Designing a minibinder against CoaBC

The target is the coenzyme A biosynthesis bifunctional protein CoaBC from Actinomycetes.

Target sequence: MLHEINLHANRIVLVACGGAAVINLPGWIYALNHLTKDIELEVVLTHSAERLVSKNALTTVLEKTPYTDADLFSHEGKVLHRHLAEWPDFIIVAPLTLNTLSKSALLIADTLATSILTMTSAPVYAALSFPERLNRNPTLTEYKEKLQKRKWMMFNQREALALATKTTEKSGMMDFYNLLLQISNCRSTQEI

Starting binder sequence: NKKEKVEKAIEEIFAFVEKNNVDVSPSDLERWISLLYMSPDDPDLIKENVDDFKKFVLELKKQ

All structures and binding effects here are computed, and would need confirming by experiment.

Problem: If K2L/D28S were made in the starting binder, our first reference, would binding suffer?

Solution: No, it is predicted to hold steady. Leucine cannot make the hydrogen bond from binder K2 to target N56, but still rests against target T60. Binder position 28 has no lasting target contact as either residue. The reference is unchanged.

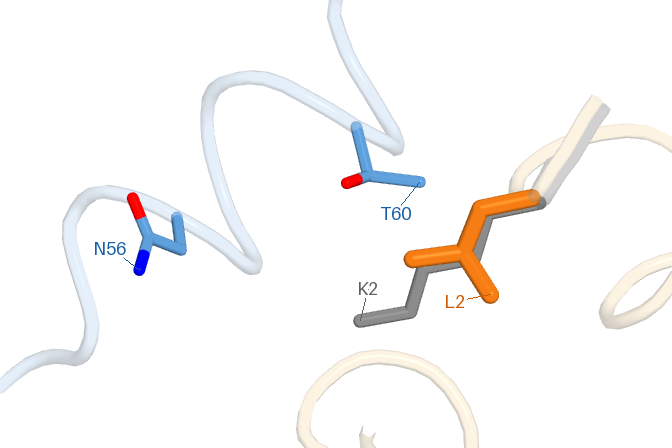
K2L is shown near target N56 and T60, with the old side chain gray, the new one orange and target residues blue. Each close-up shows one of several predicted models, with close polar atoms joined by dashes; the text counts only contacts that most of the models share.

Problem: Before I order Y37F, does it hurt binding?

Solution: No, it is essentially neutral in the prediction. Both rings lie against target P26, Y30, A57, T60 and V61, suggesting that this largely nonpolar patch has little use for the hydroxyl. Target T60 also trades binder K2 for P40. The reference keeps tyrosine.

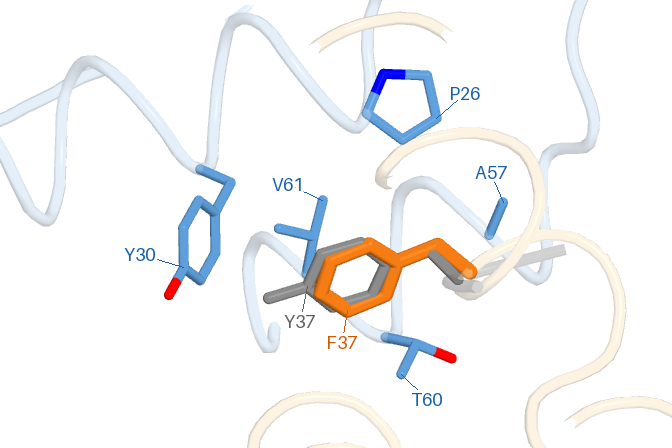
Y37F is shown with target P26, Y30, A57, T60 and V61.

Problem: Does K2L alone improve complementarity at the interface?

Solution: No, predicted binding is about the same, so the reference stays. This first-helix position again keeps target T60 and loses its hydrogen bond to target N56, which therefore seems to contribute little.

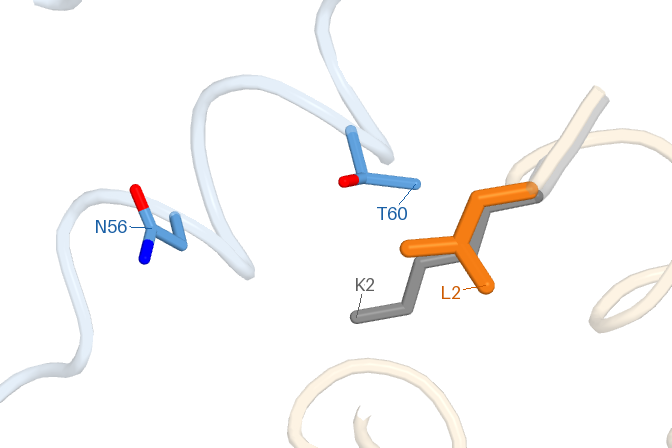
K2L is shown with target N56 and T60.

Problem: If S34H were made, would binding suffer?

Solution: Yes, predicted binding suffers greatly, and serine stays. In the binder's second helix, S34 hydrogen-bonds to the backbone of target N24 and G27 and nestles against target N24 and P26. With histidine, the binder cannot be placed reliably. A bulky ring probably has no room so close to the target backbone.

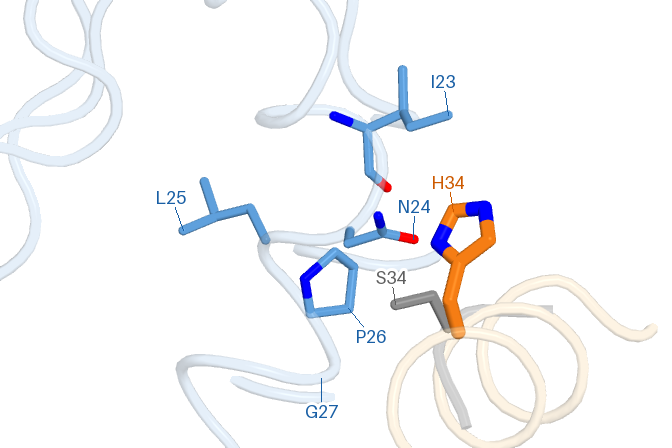
S34H is shown beside target residues I23 through G27.

Problem: Before E7K/P26A goes on the order sheet, does it hurt binding?

Solution: Yes, predicted binding worsens, and the pair is dropped. Lysine loses binder E7's light touch on target H34, while alanine keeps proline's contacts with target L2 and Y177. Among other shifts, binder E30 loses its hydrogen bond to target W28. Either replacement could be responsible.

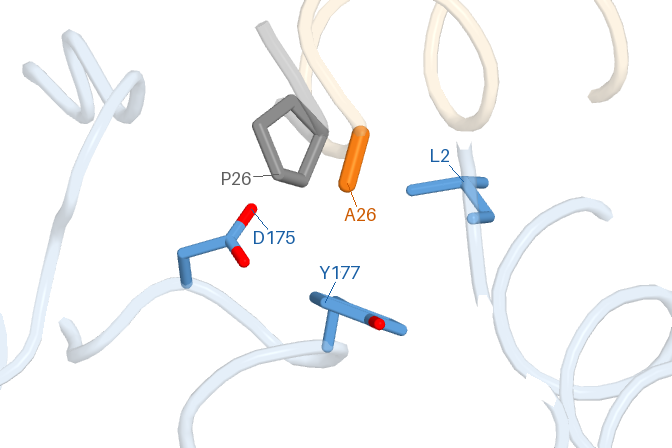
P26A is shown with target L2, D175 and Y177.

Problem: Does P26S/E30D improve the fit to the target?

Solution: No, computed binding is about level, and the reference stands. Serine keeps target L2 and Y177 and hydrogen-bonds to target D175, as does the backbone of binder S27. The shorter aspartate still meets target W28, but loses the hydrogen bonds to W28 and the Y177 backbone and sits near the like-charged D175. Gains and losses may cancel.

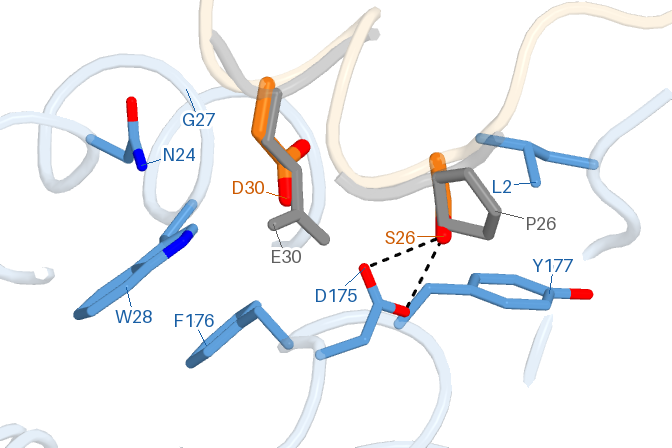
P26S/E30D is shown with target residues including L2, W28, D175, F176 and Y177.

Problem: If F14R were made, would binding suffer?

Solution: Yes, predicted binding falls sharply, so phenylalanine stays. Binder F14 lies against target M1 and Y30, which arginine only grazes. The binder shifts, separating its L29 from target L2 and breaking its E30 hydrogen bond to target W28. A charged group appears poorly suited to this hydrophobic surface.

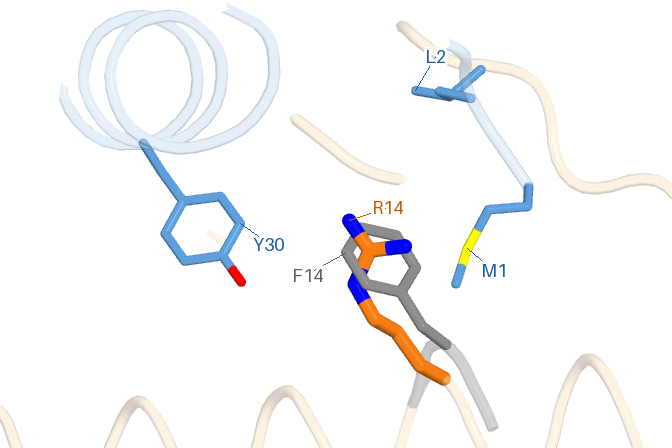
F14R is shown with target M1, L2 and Y30.

Problem: Before I order K3Y/P26F, does it hurt binding?

Solution: Yes, the predicted loss is large, and neither replacement is kept. Tyrosine gives up binder K3's salt bridge to target E63 and meets target T60 instead. Phenylalanine retains target L2 and Y177, but the binder moves and its Y37 leaves target P26. Lost charge pairing, added bulk or both could explain this.

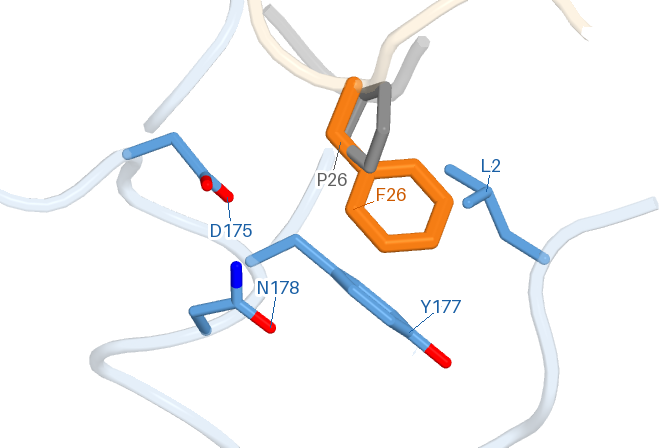
P26F is shown with target L2, D175, Y177 and N178.

Problem: Does I10V improve complementarity?

Solution: No, modelled binding is essentially unchanged. Valine is one carbon smaller but still reaches target Y30 from the binder's first helix, which apparently suffices. The reference keeps isoleucine.

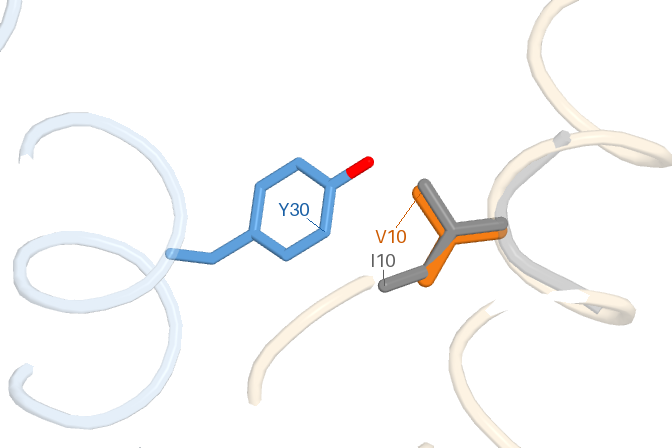
I10V is shown with target Y30.

Problem: If P26N/Y37M were made, would binding suffer?

Solution: Yes, binding is expected to weaken, so the reference stays. Asparagine gains a hydrogen bond to target D175 but leaves target L2. Methionine keeps target P26, Y30 and V61 but misses A57 and T60. A flexible chain may cover this patch less well than a ring, though this design cannot separate the two replacements.

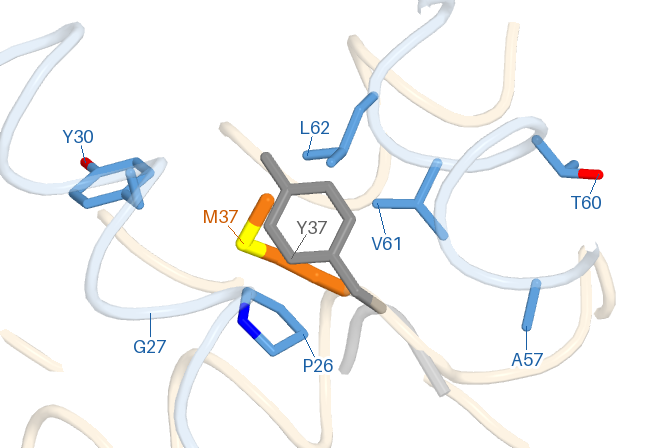
Y37M is shown with target residues including P26, Y30, A57, T60 and V61.

Problem: Before K2S goes on the order sheet, does it hurt binding?

Solution: No, it is predicted to be neutral. The short serine loses the hydrogen bond to target N56 and only brushes target T60, again suggesting that binder position 2 matters little. The reference is unchanged.

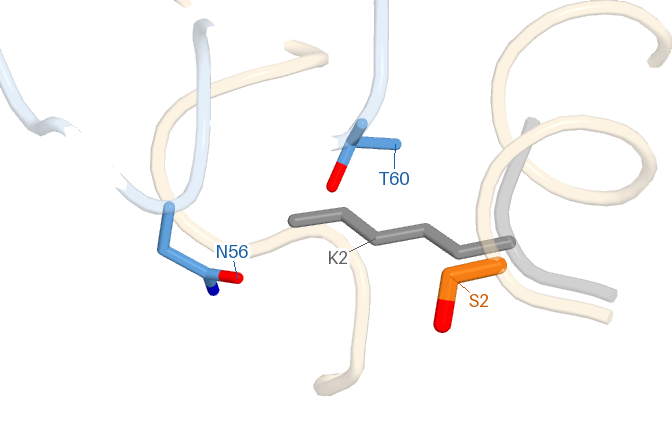
K2S is shown with target N56 and T60.

Problem: Does E11D/M38T improve the interface?

Solution: Yes, predicted binding improves, and this design becomes the reference. Binder D11 grazes target Y30, where E11 had no lasting contact, and T38 skims target S54 and A57 as methionine did. Binder P40, in a loop, settles against target N56 and T60 as binder K2 leaves T60. These small changes do not clearly explain the gain, and neither replacement can be credited alone.

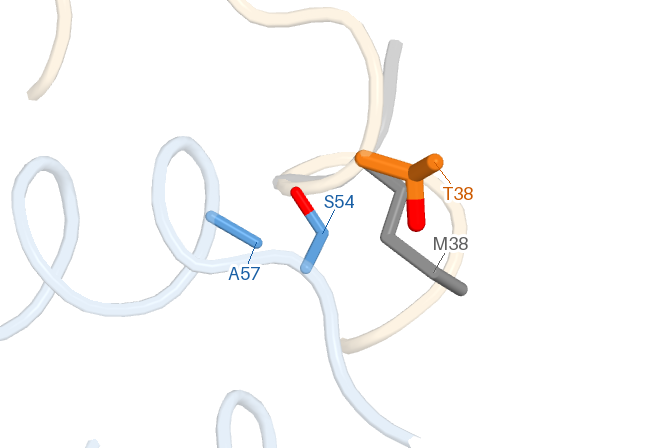
M38T is shown with target S54 and A57.

Problem: If S27G were added to this new reference, would binding suffer?

Solution: No, predicted binding actually improves, and S27G joins the reference. Serine only brushes target R158 and D175, whereas glycine makes a backbone hydrogen bond to D175. Removing the side chain may let the binder's second helix approach more closely.

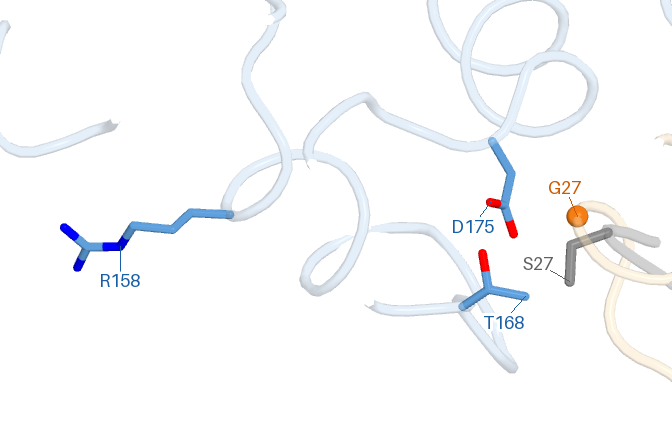
S27G is shown with target R158, T168 and D175.

Problem: Before I order L29F, does it hurt binding?

Solution: No, computed binding holds steady. Binder L29 rests on target L2, and the larger phenylalanine also reaches target M1. The added hydrophobic contact brings no evident benefit, so leucine stays.

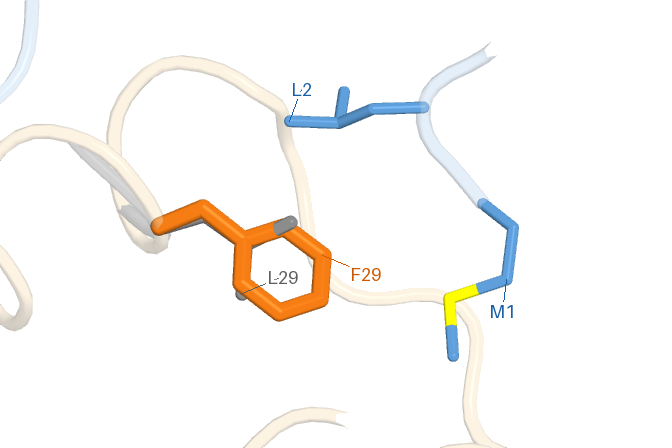
L29F is shown with target M1 and L2.

Problem: Does Y37I improve complementarity?

Solution: No, predicted binding worsens, and tyrosine stays. Isoleucine keeps target P26, T60 and V61 but loses Y30 and A57. Binder K3 and F14 also lose packing against target E63 and Y30, respectively, and binder E7 loses a hydrogen bond to target H34. Since phenylalanine is tolerated, the broad aromatic ring is probably what matters.

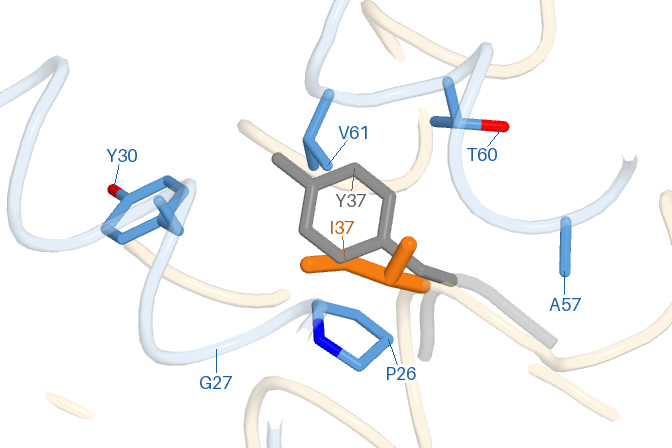
Y37I is shown with target P26, G27, Y30, A57, T60 and V61.

Problem: If K8A/N21G were made, would binding suffer?

Solution: No, it is expected to hold steady. Binder positions 8, in the first helix, and 21, in a loop, have no lasting target contact before or after, which probably explains their tolerance. The reference stands.

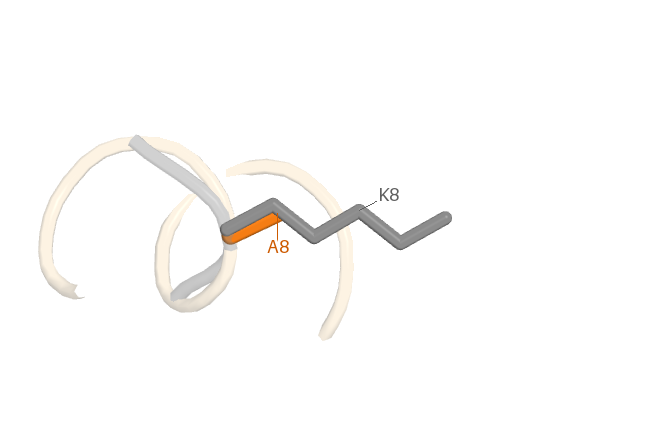
K8A is shown, with no target residue near enough to draw.

The best design overall carries E11D/S27G/M38T and is predicted to bind better than the starting binder.

Final binder sequence: NKKEKVEKAIDEIFAFVEKNNVDVSPGDLERWISLLYTSPDDPDLIKENVDDFKKFVLELKKQ

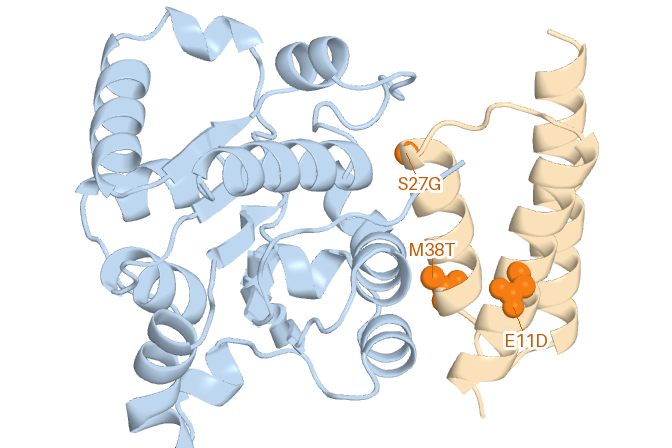
The final complex is shown with the target pale blue, the binder pale orange and side chains that differ from the start as orange spheres.

The predictions favor a binder that covers the target's nonpolar surfaces. They prefer an aromatic ring, tyrosine or phenylalanine, at binder position 37, and phenylalanine over arginine at 14, against target M1 and Y30. Binder I10 and I33 also meet target Y30, while binder L29 covers target L2. Valine serves about as well at 10, as does phenylalanine at 29.

They also favor small residues at close polar contacts: serine at binder position 34 against the target backbone, and glycine at 27 beside target D175. Binder D11 and T38 are supported only as a pair. The best design retains binder K3 against target E63, binder E7 against target H34, binder P26 against target L2 and Y177, and binder E30 against target W28, though none is tested alone. Binder positions 2, 8, 21 and 28 appear tolerant.

The predictions advise against bulk at binder position 34, positive charge at 14 and loss of the ring at 37, and against the pairs E7K/P26A, K3Y/P26F and P26N/Y37M.